# A nanobody against a ParE-like toxin domain

The target was a ParE-like toxin domain-containing protein from Acidobacteriota.

Target sequence: MNRLRSFLTPGFRKLYGELPEHVQRQADEKYRLFRENPFHPPLEFQTKGKVWTVAIGRSYRAIARRIDDELHWVWTGSHEAYNSILKRFK

Starting nanobody (VHH): QVQLQESGGGLVQAGGSLRLSCAASAASGTIDLLGWYRQAPGKERAAAAAAWKDGATWAADSVKGRFTISRDNAKNTVYLQMNSLKPEDTAVYYCAAKLKDRSGRVYWGQGTQVTVSS

A model of the two together, with the target as the first chain:
Amino acid sequence: MNRLRSFLTPGFRKLYGELPEHVQRQADEKYRLFRENPFHPPLEFQTKGKVWTVAIGRSYRAIARRIDDELHWVWTGSHEAYNSILKRFK
Amino acid sequence: QVQLQESGGGLVQAGGSLRLSCAASAASGTIDLLGWYRQAPGKERAAAAAAWKDGATWAADSVKGRFTISRDNAKNTVYLQMNSLKPEDTAVYYCAAKLKDRSGRVYWGQGTQVTVSS
């Protein structure tokens, strides 16, 4: 079975815990929508090869690495930090 | 703009099988997510299964284990193998697509009727 599965890495969990509480709630809602129906219009994500990125509200982002049928969520943080950090995951 | 053409619908007895196909084309851009919604009589259209261009798949809990989605990227076509069909699977099945962009827009096919008799 090749159904896509998500895993939260320890690094992601630490960064998630550092987000403002309202941003944590936005991230939780995005994950719920994704699991419910990946076609949901509010899901704004981009793929570049094995890297998946998604917006969390206006000012935050999250990054996953696609490994086979798994998404390993590895980073979350501000949009400003995202532009710098994305180069590291290429 | 995206064009989606479904085929393979029809009448089948409960316990039977049916395979739907959807051929997709986009005037520009790349189709990232391609899959199926269904709309049963008197109900809202609901997502059933989907496949990403990179090989990942998703299926709703209501069809998990009975429906298998597969995708041929060379033909830009998605297939839905439906097994162990039940009367409650009776619906219009719509092909749906999302491009690799940030719009979130969903494109729809015209639909194909699947009727499962008891």

Nothing here was measured: the structures and effects on binding are a prediction model's estimates, presumably reasonable ones. Residues are numbered sequentially along each chain, not by an antibody scheme.

The starting binder surrounded the target's F39 with L33, Y37, A50, A96, K98 and V106. In CDR2, the binder's W52 rested on target L4, F34, P38 and W52, while T57 paired its backbone with target L4. In CDR3, K98 hydrogen-bonded to the target backbone at H40 and L43.

## 1. D32->R/L33->F

In CDR1, D32 grazed target F45 and T47, and L33 lay against target P38 and F39. The design ranked worse than the start. It could not be placed reliably, perhaps because the larger side chains crowded the interface.

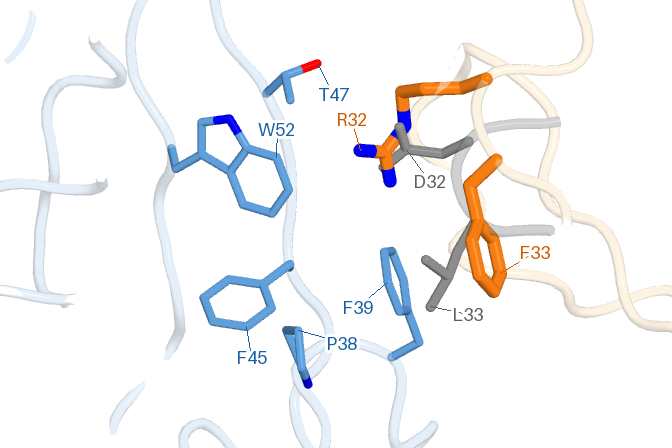
D32->R/L33->F near target P38, F39, F45 and T47, with old side chains gray, new ones orange and target residues blue. Throughout, dashed lines are the polar contacts of just the one model drawn; only those that persist from model to model count as bonds in the text.

## 2. K100->N

K100 in CDR3 hydrogen-bonded to target T47. The substitution was predicted to stabilize the complex, and this design became the running best. N100 lay against target Q46, bonded to it through its own backbone, and also bonded to the backbone of target T47. A short amide probably suited this strand better than a long, flexible lysine.

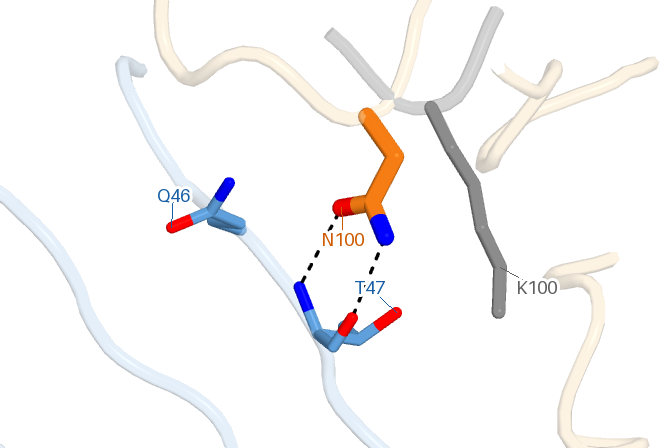
K100->N beside target Q46 and T47.

## 3. G35->Y

G35 in CDR1 sat at the edge of target F39. Tyrosine made a far poorer predicted binder than the running best. No dependable pose emerged, suggesting that the ring took space the target's phenylalanine needed.

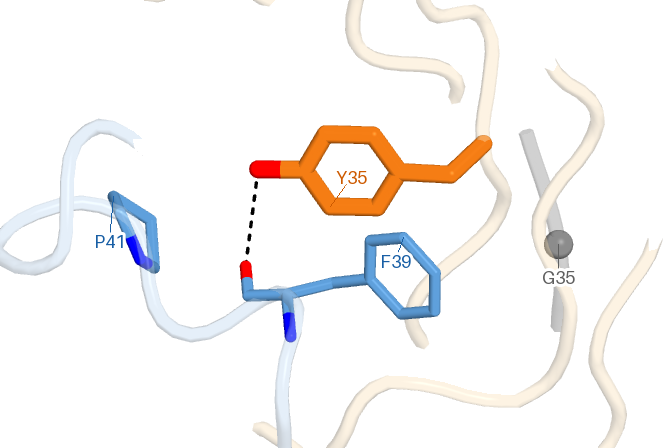
G35->Y beside target F39 and P41.

## 4. T57->W/A96->Y/S103->E/G104->N

T57 paired with the backbone of target L4, A96 touched target F39, and S103 and G104 skimmed the target around E44. This design ranked far worse, and its placement was uncertain. Tyrosine may have crowded target F39, but no substitution was isolated.

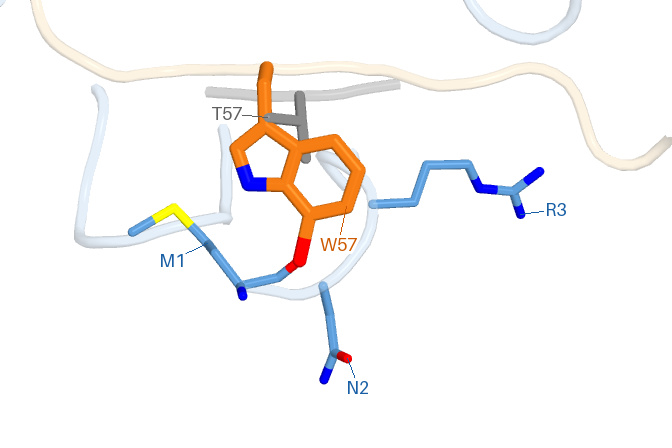
T57->W beside target M1, N2 and R3.

## 5. L34->F/A97->I

Both L34 (CDR1) and A97 (CDR3) made only marginal contact with target F39. The result was inferior by the score. The replacements stayed marginal, while binder D54 lost its backbone hydrogen bond to target R66 and binder W58 left target E36. Added bulk may have shifted the nanobody's loops.

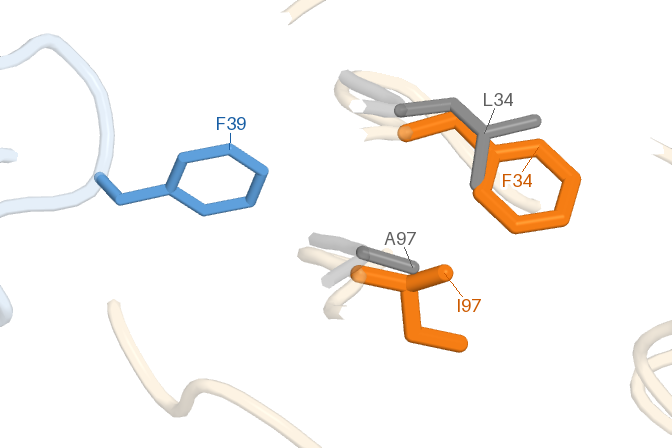
L34->F/A97->I near target F39.

## 6. W52->Y/N100->H

Binder W52 covered target L4, F34, P38, F45 and W52, and N100 bonded to target Q46 and T47. A far weaker binder was expected from this pair, and no trustworthy pose was found. Tyrosine offers less nonpolar surface and histidine a different bonding geometry, so either could have been responsible.

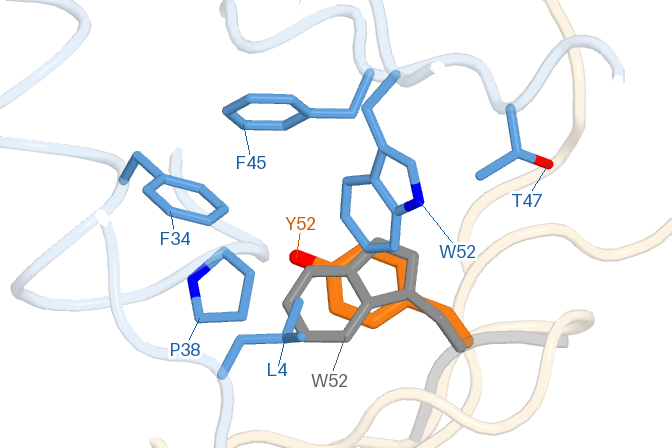
Binder W52->Y among target L4, F34, P38, F45 and W52.

## 7. L33->S/D101->Y/R102->N/G104->R

L33 contacted target P38, F39 and F45. In CDR3, R102 lay along target E44 to Q46, a stretch that D101 and G104 only brushed. The design ranked worse. R104 gained a salt bridge to target E44 but approached the like charge of target K30. S33 kept only target F39 and N102 hardly reached the target, so lost packing probably outweighed the new bridge.

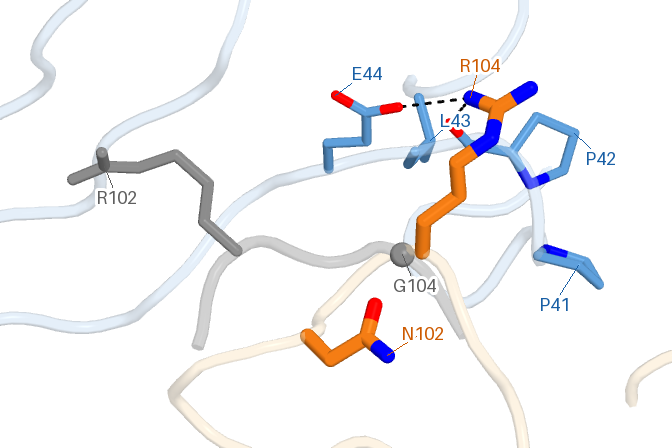
R102->N/G104->R near target P41 to E44, with the old binder laid onto the new pose.

## 8. L34->V/W52->L

L34 was peripheral to target F39, whereas binder W52 spanned the neighboring hydrophobic patch. The pair was predicted to destabilize the complex. L52 still reached target L4, F45 and W52 but missed F34 and P38, and binder K98 lost its bonds to target H40 and L43. Leucine may have been too small, though L34->V could have contributed.

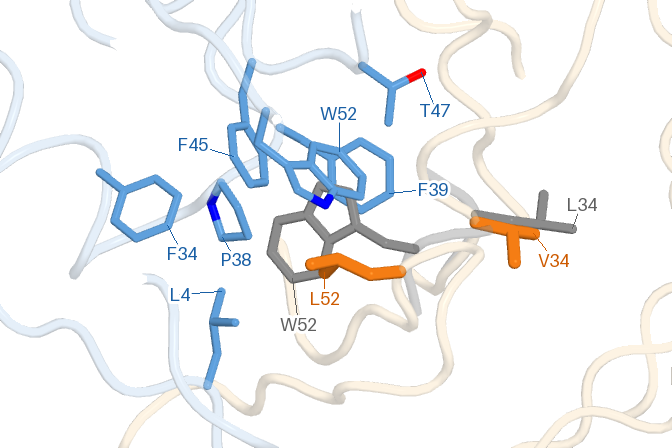
Binder L34->V/W52->L near target L4, F34, P38, F39 and F45.

## 9. G35->N

With no side chain, G35 just reached target F39. Asparagine was far inferior by the score, leaving the pose unresolved. As with tyrosine, lack of room seemed the likely cause.

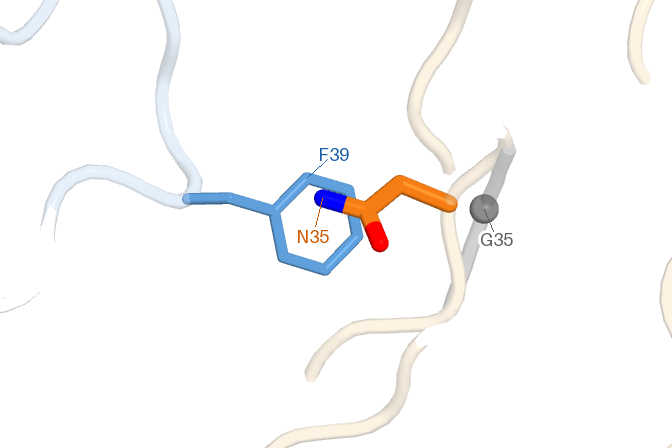
G35->N near target F39, with the variant laid onto the earlier pose.

## 10. W52->K/A59->W/A97->G/R102->G

Binder W52 occupied the hydrophobic patch, and R102 hydrogen-bonded to target Q46 and T53. A97 grazed target F39, and A59 had no consistent contact. The design ranked far worse and had no reliable placement. Putting a charge on the nonpolar patch was one plausible cause among several.

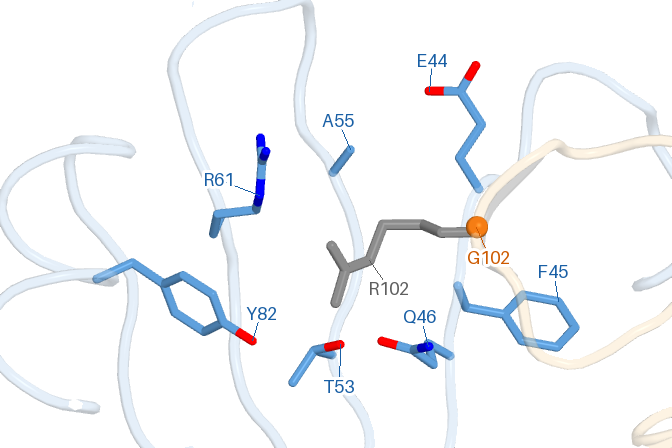
R102->G near target E44, Q46, T53 and R61, with the variant laid onto the earlier pose.

## 11. D32->T/L33->I/T57->V/N100->G

D32 and N100 bonded to target T47, L33 rested on target P38, F39 and F45, and T57 paired with target L4. This was a far poorer predicted binder. Losing the N100 amide may have mattered, but without a credible pose the contacts offered no explanation.

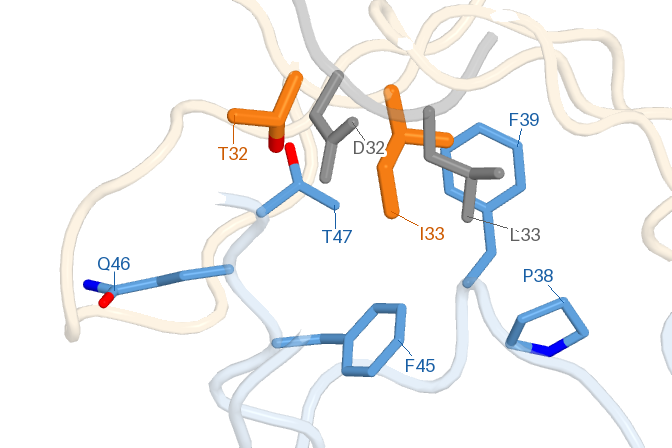
D32->T/L33->I near target P38, F39, F45 and T47.

## 12. A56->V/G104->N

A56 in CDR2 touched the target's L4 and W52, and G104 skimmed its P41, L43 and E44. The design was expected to be a weaker binder. V56 added contact with target R66, and N104 bonded to the backbone of target P41. However, binder K98 lost its bonds to target H40 and L43, and N100 its bond to target Q46, which probably cost more.

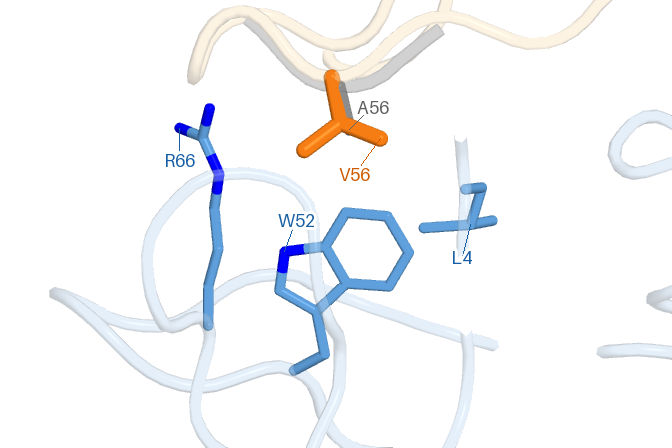
A56->V beside target L4, W52 and R66.

## 13. L33->I/K98->E

L33 and K98 both lay against target F39 and F45, and K98 bonded to the target backbone at F39, H40 and L43. The substitutions were predicted to destabilize the complex greatly, and no clear pose remained. Glutamate cannot donate hydrogen bonds to backbone carbonyls as lysine does, a likely but unisolated cause.

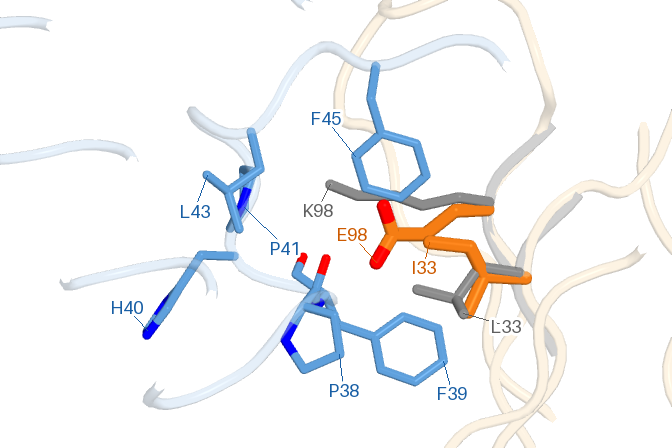
L33->I/K98->E near target F39, H40 and L43, with the variant laid onto the earlier pose.

## 14. W58->S/A96->K

W58 in CDR2 covered target E36 to P38 and bonded to the backbone of target R35, while A96 adjoined target F39. The pair ranked far worse, with no settled pose. Removing the broad ring or pushing a charge against the target's phenylalanine could each account for that.

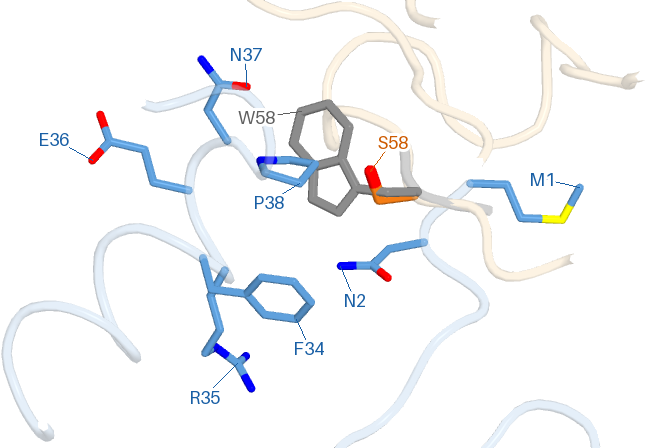
W58->S near target R35 to P38, with the variant laid onto the earlier pose.

## 15. D32->L/D101->V

D32 hydrogen-bonded to target T47, and D101 lightly touched target Q46. Superior by the score, this design became the running best, carrying N100 forward. L32 rested on target F45 and T47, while V101 stayed peripheral. Trading acidic groups for nonpolar ones near target F45 may have helped, even though backbone hydrogen bonds from binder D54 and N100 were lost.

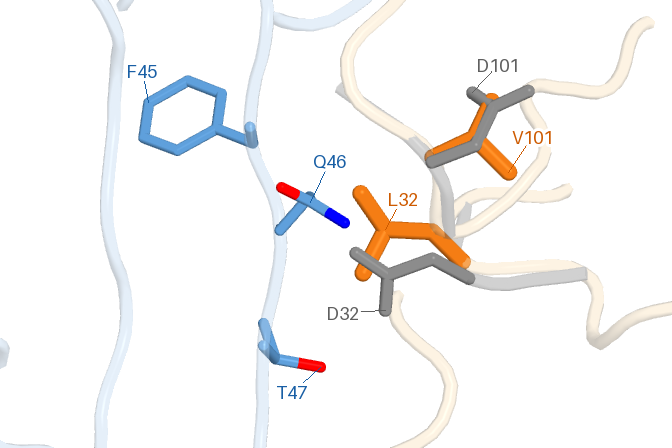
D32->L/D101->V beside target F45, Q46 and T47.

## 16. G35->S/A50->V

G35 bordered target F39, and A50 in CDR2 sat directly against it. The outcome was a far poorer predicted binder. Both new side chains contacted that ring, but binder L33 lost target P38 and binder A47 lost target N37. Even modest growth here may have kept the target loop from seating fully.

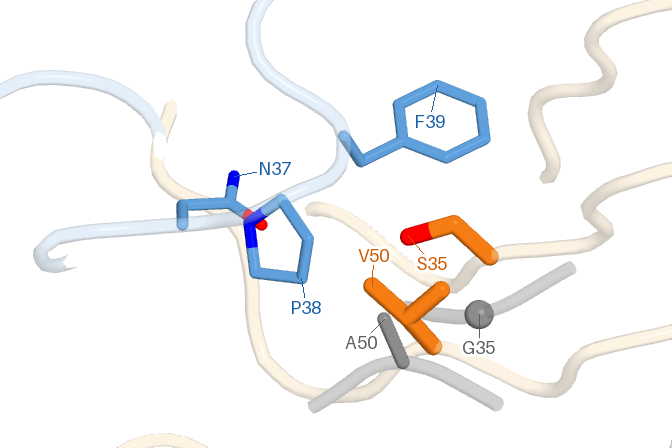
G35->S/A50->V beside target N37, P38 and F39.

## 17. L32->N/K53->I/A56->G/T57->I

L32 contacted target F45 and T47. In CDR2, K53 had no lasting contact, A56 touched target L4, and T57 bonded to the backbone of target N2. The design ranked better, and all four substitutions entered the running best.

I57 lay against target M1 and R3 and paired its backbone with target N2 and L4, while binder W52 regained target L4. N32, I53 and G56 made little or no contact. A closer fit to the target's N-terminus was the likely gain, though no single substitution could be credited.

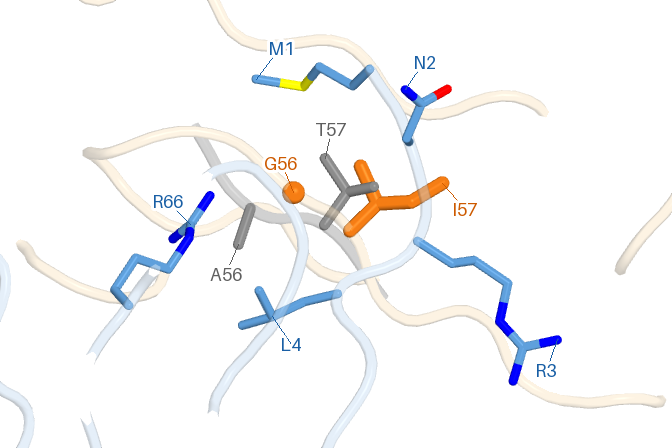
A56->G/T57->I beside target M1 to L4 and R66.

## 18. I57->R/S103->T

I57 ran along the target's N-terminus, and S103 brushed target L43 and E44. This design was inferior by the score. R57 lost the backbone pairing and only grazed target R3 and L4, perhaps repelled by that arginine. T103 remained peripheral.

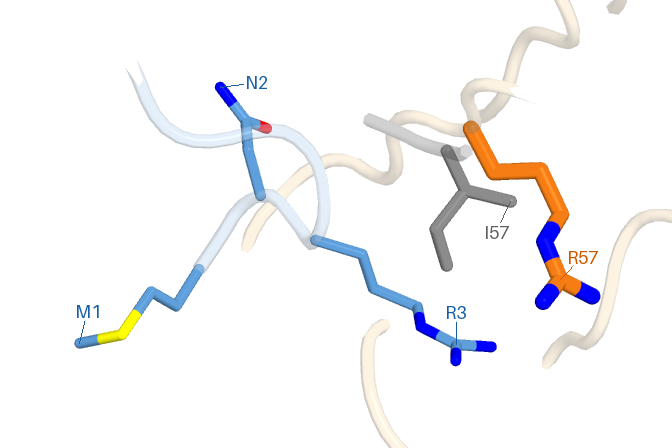
I57->R beside target M1, N2 and R3.

## 19. S103->T

S103, at the fringe of target L43 and E44, was now changed alone. The ranking was essentially unchanged, so the running best kept serine. Threonine was just as peripheral, although binder R102 gained contact with target E44 to Q46. This pointed to I57->R as the cause of the preceding loss.

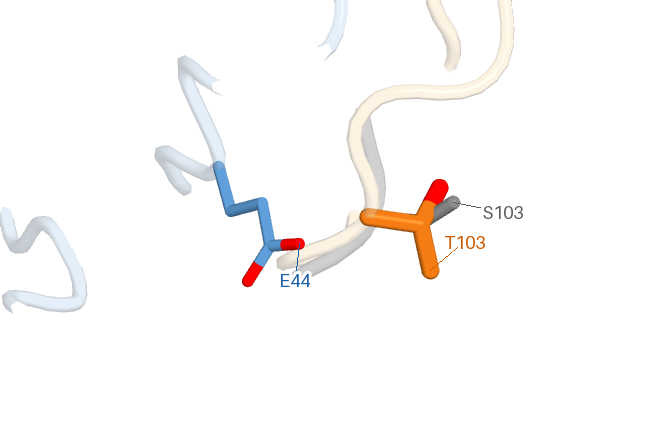
S103->T near target E44.

## The final design

Design 17 was the best overall, carrying D32->N/K53->I/A56->G/T57->I/K100->N/D101->V. It ranked far better than the start, and its interface was predicted with confidence.

Final sequence: QVQLQESGGGLVQAGGSLRLSCAASAASGTINLLGWYRQAPGKERAAAAAAWIDGGIWAADSVKGRFTISRDNAKNTVYLQMNSLKPEDTAVYYCAAKLNVRSGRVYWGQGTQVTVSS

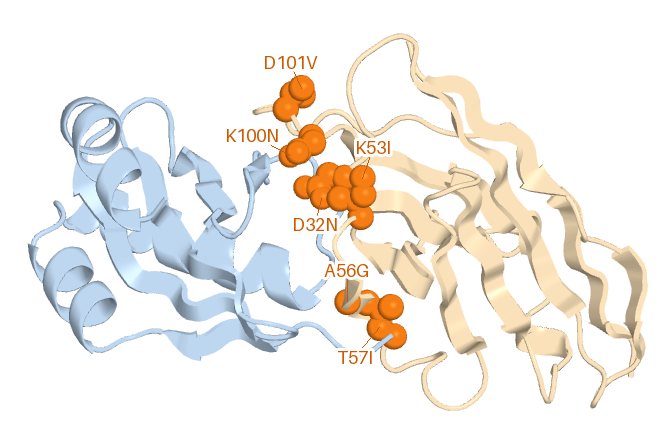
The final complex, with the target pale blue, the binder pale orange and side chains that differ from the start as orange spheres.

## What this target wants

The predictions favored a roomy pocket for target F39, lined by binder L33, Y37 and V106 and kept open by small residues at 35, 50 and 96. The evidence was most direct for glycine at 35. They also favored keeping the binder's W52 on the hydrophobic patch, W58 over target E36 to P38, and K98 as a donor to the target's loop backbone, although these were only changed in combinations.

At the edges, the predictions preferred asparagine to lysine at binder position 100, facing target Q46 and T47. The best design also had a nonpolar isoleucine at 57, backbone-paired with the target's N-terminus, and uncharged residues at 32 and 101. The predictions disfavored designs that added bulk around target F39, shrank the binder's interface tryptophans, reversed the charge at 98, put arginine at 57, or gained peripheral contacts at the expense of central ones.